Target, bacterioferritin: MKGDPKVIDYLNQALTNELTAINQYWLHYRVLHHWGVRKLAEYERHESIDEMKHADTLSERVLFLDGLPNFQAIHKLKVGETVEEILKADLALEMEAIPLLKDAIAHCETVRDYVSREIFERILESEEEHVDFLETQFDMIERMGLQNYVQLQSEPAGED

Starting binder, a 64-residue minibinder: GIQELIDELKRLAEDPDGSLEEAMQLVMKLLMLDWNGEMTPEQFEEVEDLMDKVLEKEMKRRKQ

Backbone model:
């Protein structure tokens, strides 16, 4: 099916953001796991997997619209050297992605590409939930202090 | 194939001058292949070990 070229461009820009997030969150998972901050590490692992789902959906839509998915472009990865730097880097990545998704949704409406619009809307919802989680973590750090927060996040992740 | 990507990642991870950006491009591709069910558990474990090597090298470089 021939898609709107600008919708295809938005899908590929979002794909670049998702591929970047896949790598960054997986790196942070490995770092946190190595430090023994395993509860937060497991959260990063789950977020990386969620971004893999988004990337798969975006690439399938590009192909459906007779576009070429771009798997070669990623943004510079921000690898945190502390728990706070990790949370800040992840929040920055999410906050950079949200305006693109909103612009893509608006454009899909004008060209009546409702299926692509729904894809962007579902991804936007997921990214907003991640932002809410990260902001909550900073609120917790402010309330209990960094060392207590790290101790809390170093408890065993629920395996069940 | 998948093993060719793993072998290239290994070369980058073992190279003291290996590019972090190139290594992470390969990691991204390998993670997506694992998500699609195209990697054996043994291949994925090797990718995780190589990722840890890439990360350890980068963290040492930043502490200089």
């Amino acid at each position: 099916m021939k898609g709107d070229p600008k919708v295809i461009d938005y899908l590929n820009q979002a794909l670049t953001n998702e591929l970047t997030a896949i790598n960054q969150y997986w790196l942070h998972y490995r770092v946190l796991h190595h430090w023994g901050v395993r509860k937060l590490a497991e959260y990063e692992r789950h977020e990386s997997i969620d971004e893999m789902k988004h990337a798969d959906t975006l690439s399938e839509r590009v192909l459906f619209l007779d576009g070429l998915p771009n798997f070669q472009a990623i943004h510079k990865l921000k690898v945190g050297e502390t728990v706070e730097e990790i949370l800040k880097a992840d929040l920055a990545l999410e906050m950079e992605a949200i305006p693109l998704l909103k612009d893509a949704i608006a454009h899909c409406e004008t060209v009546r590409d409702y299926v692509s619009r729904e894809i962007f809307e579902r991804i936007l919802e997921s990214e907003e939930e991640h932002v809410d989680f990260l902001e909550t973590q900073f609120d917790m750090i402010e309330r209990m202090g960094l060392q207590n927060y790290v101790q809390l996040q170093s408890e065993p992740a629920g395996e069940d | 194939g998948i093993q060719e990507l793993i072998d290239e990642l290994k070369r980058l991870a073992e190279d003291p001058d290996g590019s972090l950006e190139e290594a992470m491009q390969l990691v991204m591709k390998l993670l997506m292949l694992d998500w699609n069910g195209e990697m054996t558990p043994e291949q994925f474990e090797e990718v995780e070990d190589l990722m840890d090597k890439v990360l350890e090298k980068e963290m040492k470089r930043r502490k200089q």

The site is a largely helical face of the target, where Leu19, Ile22, Trp26, Leu27, Val31 and Met52 offer a hydrophobic surface. Arg30 adds a positive charge, and a neighbouring loop presents Ile74, Leu77, Val79 and Glu81. The binder lays its second and third helices across this face.

All structures and binding outcomes here are computed, and none is measured. Each variant is made from the template, the best design so far, and compared with it.

## Variant 1: Met59→Ile

Met59→Ile gives a binder predicted to be looser than the template. Met59, on the binder's third helix, only grazes target Glu81, and the variant cannot be placed reliably on the target. So marginal a contact does little to explain the loss.

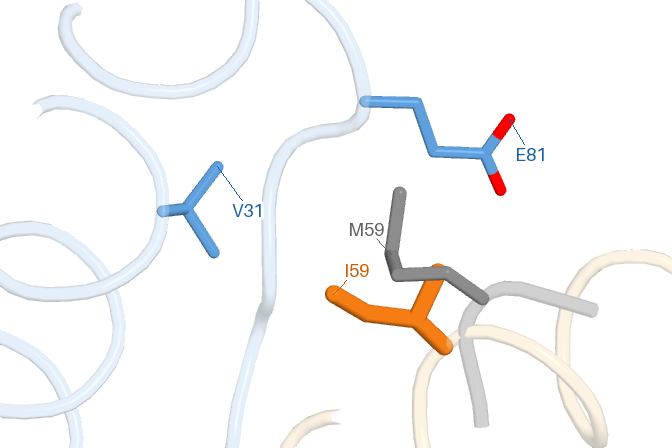
Met59→Ile near target Val31 and Glu81, with the old side chain gray, the new one orange and target residues blue. Here and below, any dashes link polar atoms that lie close in one sampled model; the text follows the consensus of the predictions, so the two can differ.

## Variant 2: Arg62→Lys

With Arg62→Lys, the predicted hold on the target is looser. Arg62, further along that helix, lies against target Glu81, forms a salt bridge with it and hydrogen-bonds to the Val79 backbone. The variant's position is uncertain, but lysine probably lacks the reach and spread of donors to engage both.

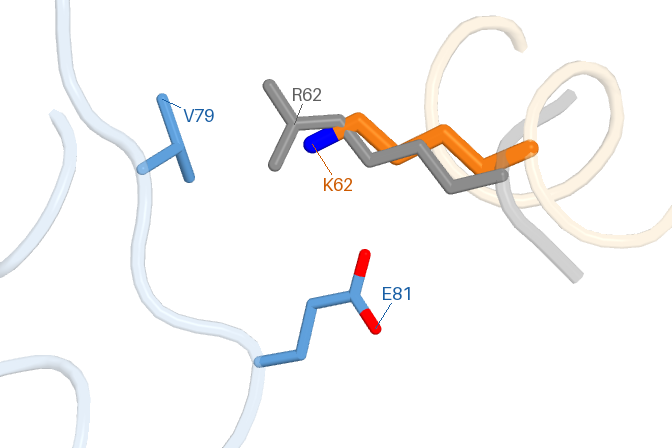
Arg62→Lys beside target Val79 and Glu81.

## Variant 3: Met28→Gln

Met28→Gln is roughly neutral for predicted affinity, and the template stays. Glutamine keeps this second-helix position's contact with target Leu19, though a backbone hydrogen bond to Asn23 goes. A polar side chain of similar length seems tolerable here.

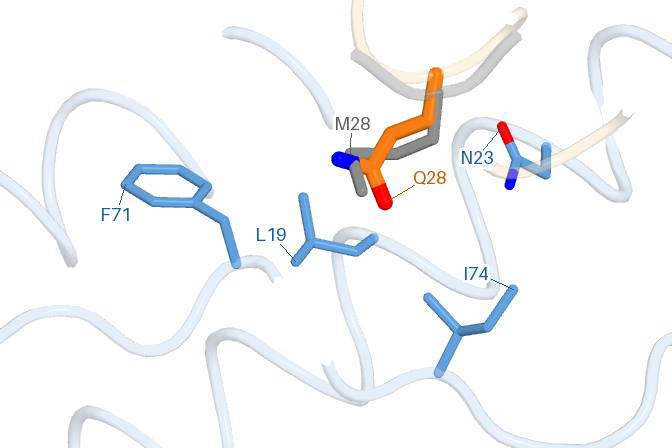
Met28→Gln among target Leu19, Asn23, Phe71 and Ile74.

## Variant 4: Met51→Trp

If you make Met51→Trp, predicted binding goes down. Met51, on the third helix, rests on target Trp26 and Leu27, whereas the variant finds no dependable binding mode. A rigid indole is probably too bulky for this space.

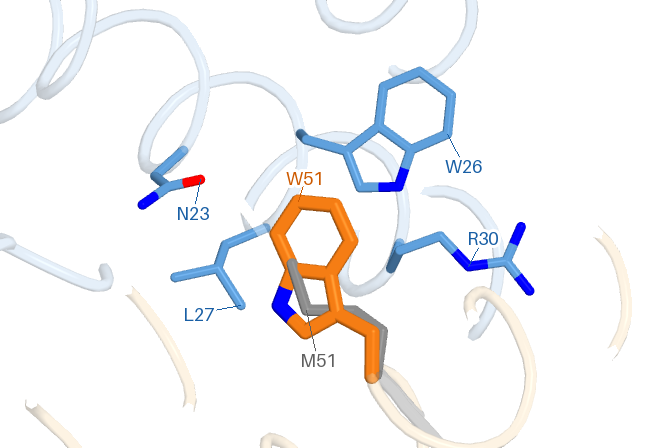
Met51→Trp, laid onto the template's pose, with target Asn23, Trp26, Leu27 and Arg30.

## Variant 5: Met59→Phe

Set Met59→Phe against the template and the predicted advantage goes heavily to the variant, which becomes the new template. Where methionine merely brushed Glu81, the ring lies against target Val31, Trp35, Val79 and Glu81. It appears to fill a hollow between helix and loop, which the shorter, branched isoleucine presumably could not. Elsewhere, binder Val27 meets target Trp26 and binder Glu48 gains a hydrogen bond to Tyr29, while some second-helix contacts lapse.

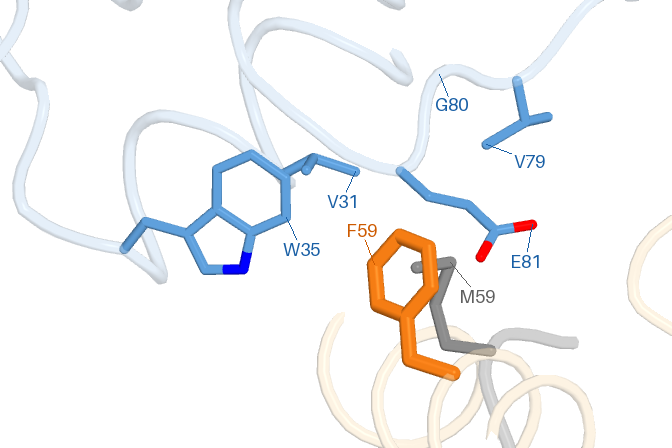
Met59→Phe among target Val31, Trp35, Val79, Gly80 and Glu81.

## Variant 6: Trp35→Phe

Trp35→Phe in the binder's second helix yields a tighter predicted binder and is carried forward. Phenylalanine keeps tryptophan's contacts with target Met52 and Lys53 and adds Asp56, while binder Met28 regains target Leu19. The smaller ring may settle more snugly against these side chains.

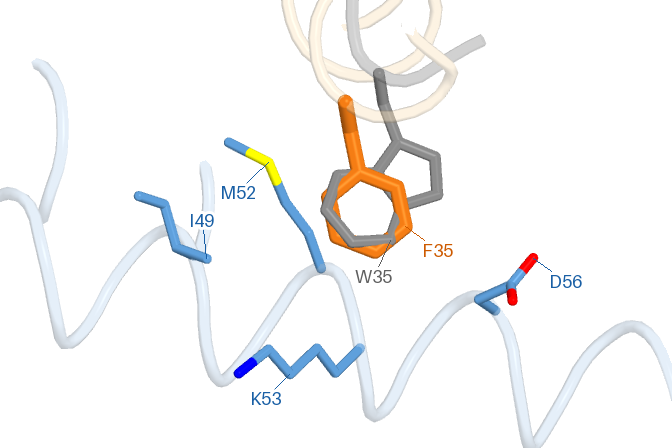
Binder Trp35→Phe beside target Ile49, Met52, Lys53 and Asp56.

## Variant 7: Glu21→Gln

The Glu21→Gln variant has a looser modelled grip than the template. Glu21, early in the second helix, just reaches target Lys76, whereas glutamine hydrogen-bonds to the His75 backbone. That bond does not explain a loss, though giving up a negative charge near the lysine might.

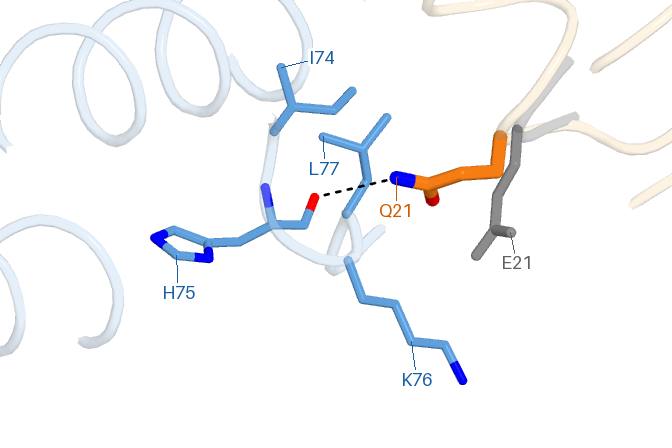
Glu21→Gln beside target Ile74, His75, Lys76 and Leu77.

## Variant 8: Glu48→Trp

Glu48→Trp sharply reduces predicted affinity. From the third helix, Glu48 lies against target Trp26 and Arg30, hydrogen-bonds to Tyr29 and forms a salt bridge with Arg30. The variant has no trustworthy placement, plausibly because tryptophan removes the charge pairing and adds bulk.

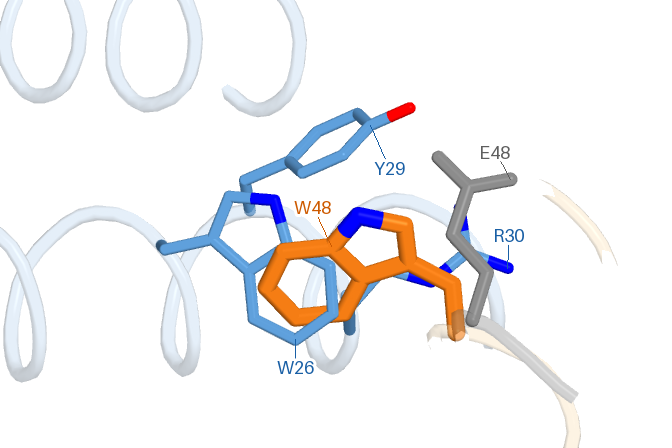
Glu48→Trp, laid onto the template's pose, with target Trp26, Tyr29 and Arg30.

## Variant 9: Glu48→Arg

Make Glu48→Arg instead, and computed binding falls. Arginine still lies along target Trp26 and Arg30, but the Tyr29 hydrogen bond is gone and the salt bridge gives way to adjacent positive charges. Repulsion is the likely cost, and binder Phe59 and Arg62 also lose some contact with the target's loop.

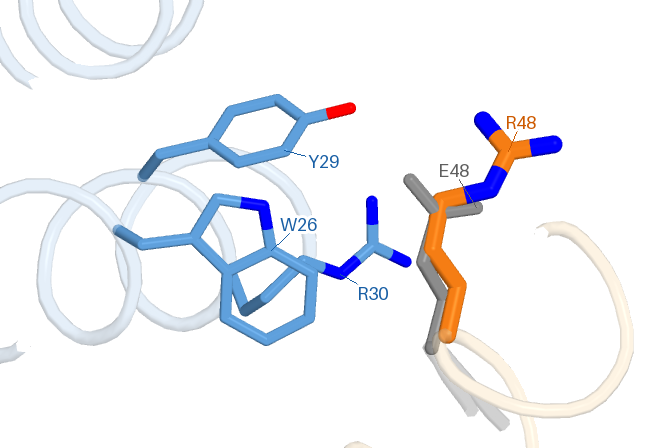
Glu48→Arg facing target Trp26, Tyr29 and Arg30.

## Variant 10: Gln25→Gly and Met51→Ala

Gln25→Gly with Met51→Ala leaves the predicted advantage with the template. Gln25, on the second helix, has no consistent partner in the template, and glycine only skims target Asn23. Alanine still touches target Trp26, but binder Glu48 loses its bond to Tyr29. Glycine may destabilize the helix and alanine buries less surface, but their effects cannot be separated.

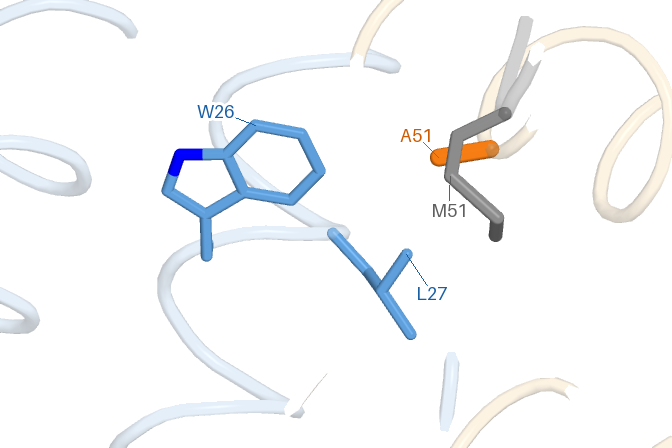
Met51→Ala beside target Trp26 and Leu27.

## Variant 11: Met32→Phe and Leu55→Gln

Combining Met32→Phe and Leu55→Gln gives a far looser predicted binder. On the second helix, Phe32 keeps target Met52 and adds Leu19 and Ile22. On the third, Gln55 keeps target Val31 but loses Leu27. Either a crowding ring or an amide on hydrophobic surface could be responsible.

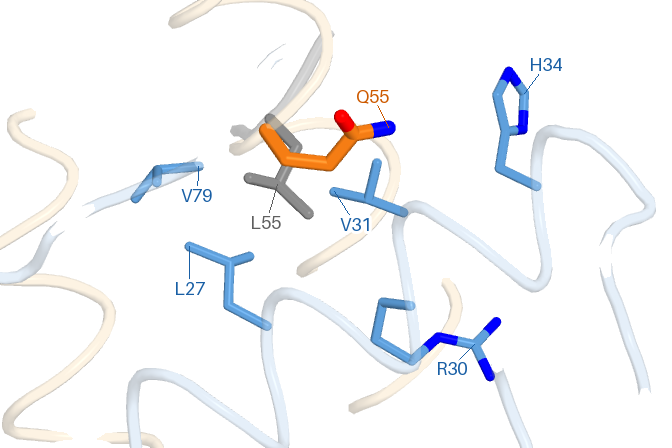
Leu55→Gln among target Leu27, Arg30, Val31, His34 and Val79.

## Variant 12: Glu48→Lys

Judged against the template, Glu48→Lys is expected to hold the target less firmly. Like arginine, lysine retains the packing against target Trp26 and Arg30, forfeits the polar bonds and brings a positive charge close to Arg30. Together, the substitutions at 48 suggest that the carboxylate is what counts.

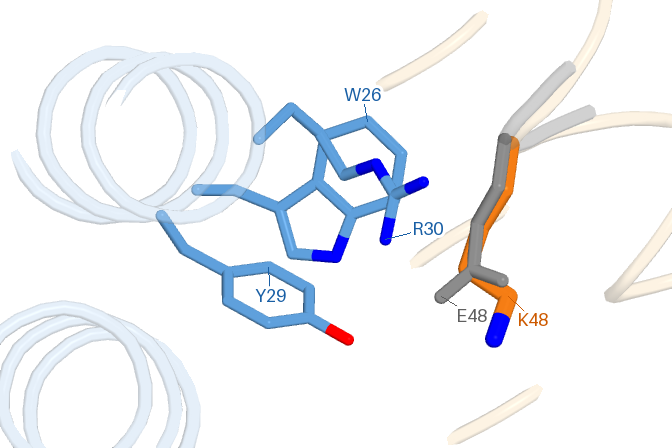
Glu48→Lys facing target Trp26, Tyr29 and Arg30.

## Variant 13: Phe59→Leu

Phe59→Leu lowers predicted affinity. The ring sits firmly on target Val31, Val79 and Glu81, which leucine hardly reaches, and binder Glu48 again loses Tyr29. With methionine and isoleucine also falling short, hydrophobicity alone seems insufficient without phenylalanine's reach and breadth.

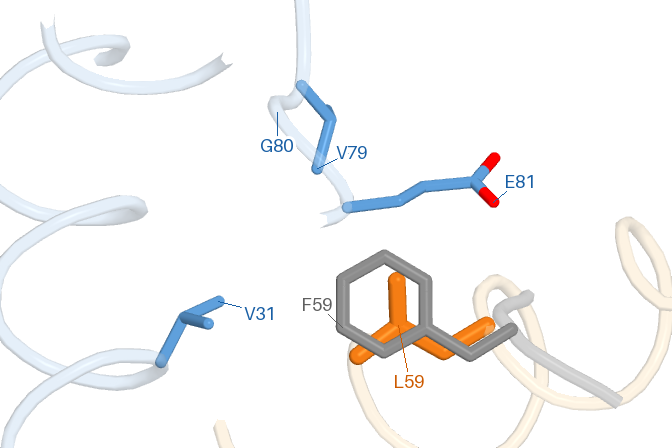
Phe59→Leu among target Val31, Val79, Gly80 and Glu81.

## Variant 14: Leu31→Phe

If you make Leu31→Phe in the second helix, predicted binding drops steeply. The ring keeps leucine's contacts with target Trp26 and Met52 and adds Ile22. However, binder Met32, Phe35 and Phe44 lose target Met52, Asp56 and Trp26 respectively, as if the extra bulk props the interface open.

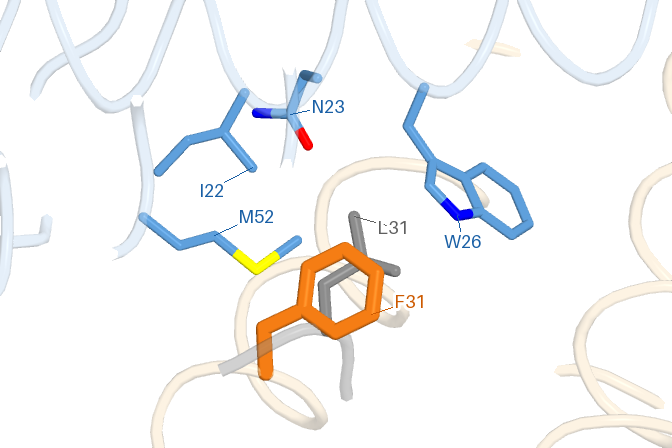
Leu31→Phe among target Ile22, Asn23, Trp26 and Met52.

## Variant 15: Met24→Lys

Between Met24→Lys and the template, the template has a wide predicted advantage. Met24, on the second helix, nestles against target Asn23, Leu27 and Leu77. Lysine retains the Leu77 packing alone, although the residue hydrogen-bonds to Asn23 and the His75 backbone. Those bonds apparently cannot repay lost packing and a charge in greasy surroundings.

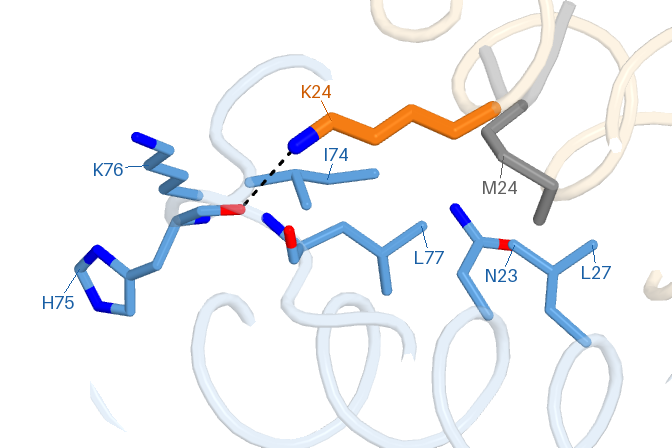
Met24→Lys among target Asn23, Leu27, Ile74, His75, Lys76 and Leu77.

## Variant 16: Val27→Phe

Val27→Phe produces a much looser predicted binder. Valine, on the second helix, touches target Trp26, and phenylalanine extends to Leu27 as well. Meanwhile binder Leu20, Phe35 and Met51 lose target Leu27, Asp56 and Trp26 respectively. As at 31, a larger residue seems to displace its neighbours.

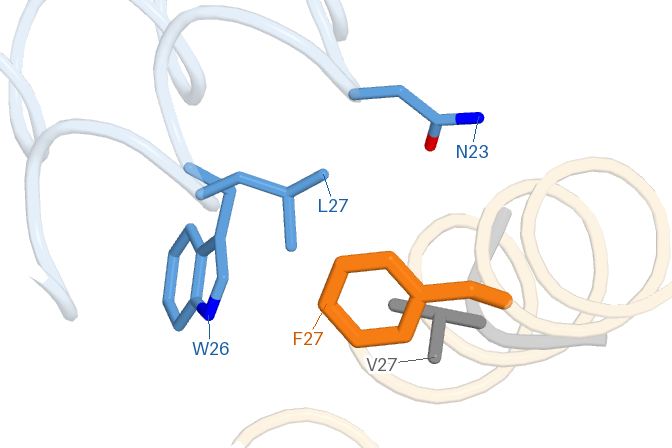
Val27→Phe beside target Asn23, Trp26 and Leu27.

## Variant 17: Leu55→Ile and Glu56→Gln

With Leu55→Ile and Glu56→Gln, both on the third helix, the modelled hold is firmer, and both enter the template. Isoleucine preserves leucine's contacts with target Leu27 and Val31. Gln56 settles against target His34, where glutamate had no lasting partner. The new contact may help, as may isoleucine's shape, but neither substitution is tested alone.

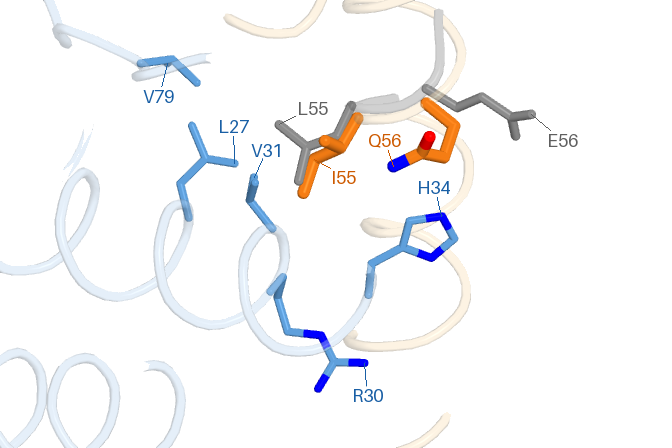
Leu55→Ile and Glu56→Gln with target Leu27, Arg30, Val31, His34 and Val79.

## Variant 18: Ile55→Trp

Ile55→Trp greatly reduces computed affinity. Tryptophan meets the same target Leu27 and Val31, but binder Leu20 loses Leu27, and binder Val27 and Glu48 come away from target Trp26. The indole probably shifts the binder off the middle of the site.

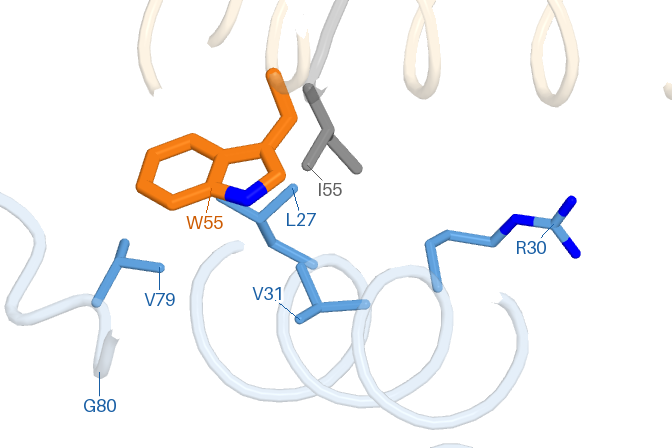
Ile55→Trp among target Leu27, Arg30, Val31, Val79 and Gly80.

## Variant 19: Met28→Leu

Make Met28→Leu and predicted binding goes up, so the substitution is kept. Leucine retains methionine's contacts with target Leu19 and Asn23 and adds Ile22. Binder Met24 regains a backbone hydrogen bond to Asn23, and Gln56 now hydrogen-bonds to His34. Since glutamine roughly matched methionine earlier, the gain may owe more to leucine's branched shape than to hydrophobicity alone.

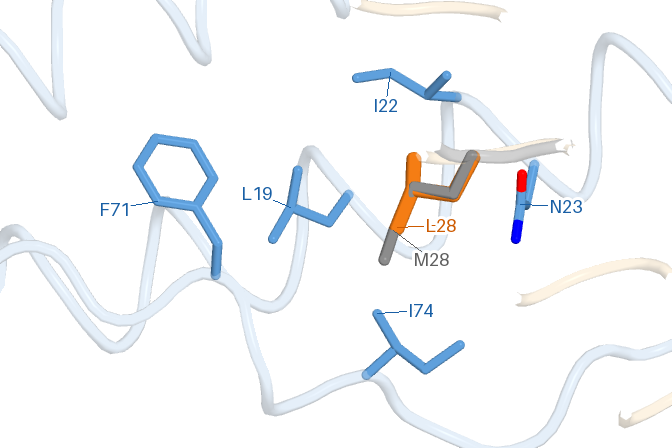
Met28→Leu among target Leu19, Ile22, Asn23, Phe71 and Ile74.

## What the target wants from a binder

The best design overall is variant 19, which carries Met28→Leu, Trp35→Phe, Leu55→Ile, Glu56→Gln and Met59→Phe. Its interface is confidently modelled, and it is predicted to bind far better than the starting design.

Final binder: GIQELIDELKRLAEDPDGSLEEAMQLVLKLLMLDFNGEMTPEQFEEVEDLMDKVIQKEFKRRKQ

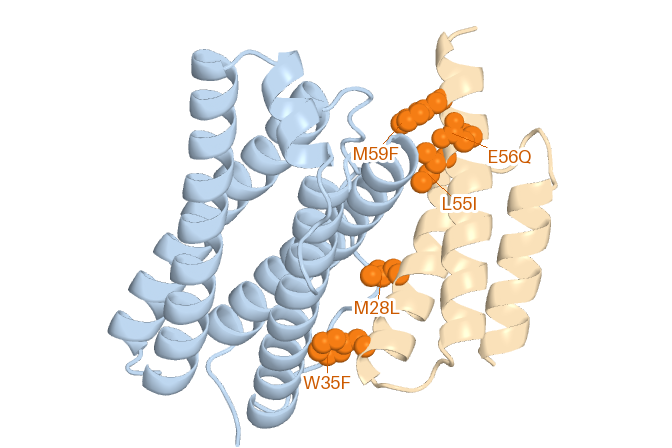
The final complex, with the target pale blue, the binder pale orange and side chains that differ from the start as orange spheres.

The predictions favor a hydrophobic centre of modestly sized side chains. Binder Met24, Val27, Leu28, Leu31, Met51 and Ile55 cover the target surface from Leu19 to Val31, supported by Leu20, Met32 and Phe44. Phenylalanine is favored at either end, at binder position 35 against target Met52, Lys53 and Asp56, and at 59 against Val31, Val79 and Glu81.

Around this centre they favor complementary polar groups: an acid at binder position 48 for target Arg30 and Tyr29, and arginine at 62 for Glu81. Binder Asp52 also pairs with Arg30 but is never varied, and Gln56 meets His34, though its separate contribution is unknown.

They argue against large rings at binder positions 27, 31, 48, 51 and 55, positive charge at 24 or 48, lysine at 62, and neutralizing Glu21. An added contact is of little use in these models when the neighbouring residues lose theirs.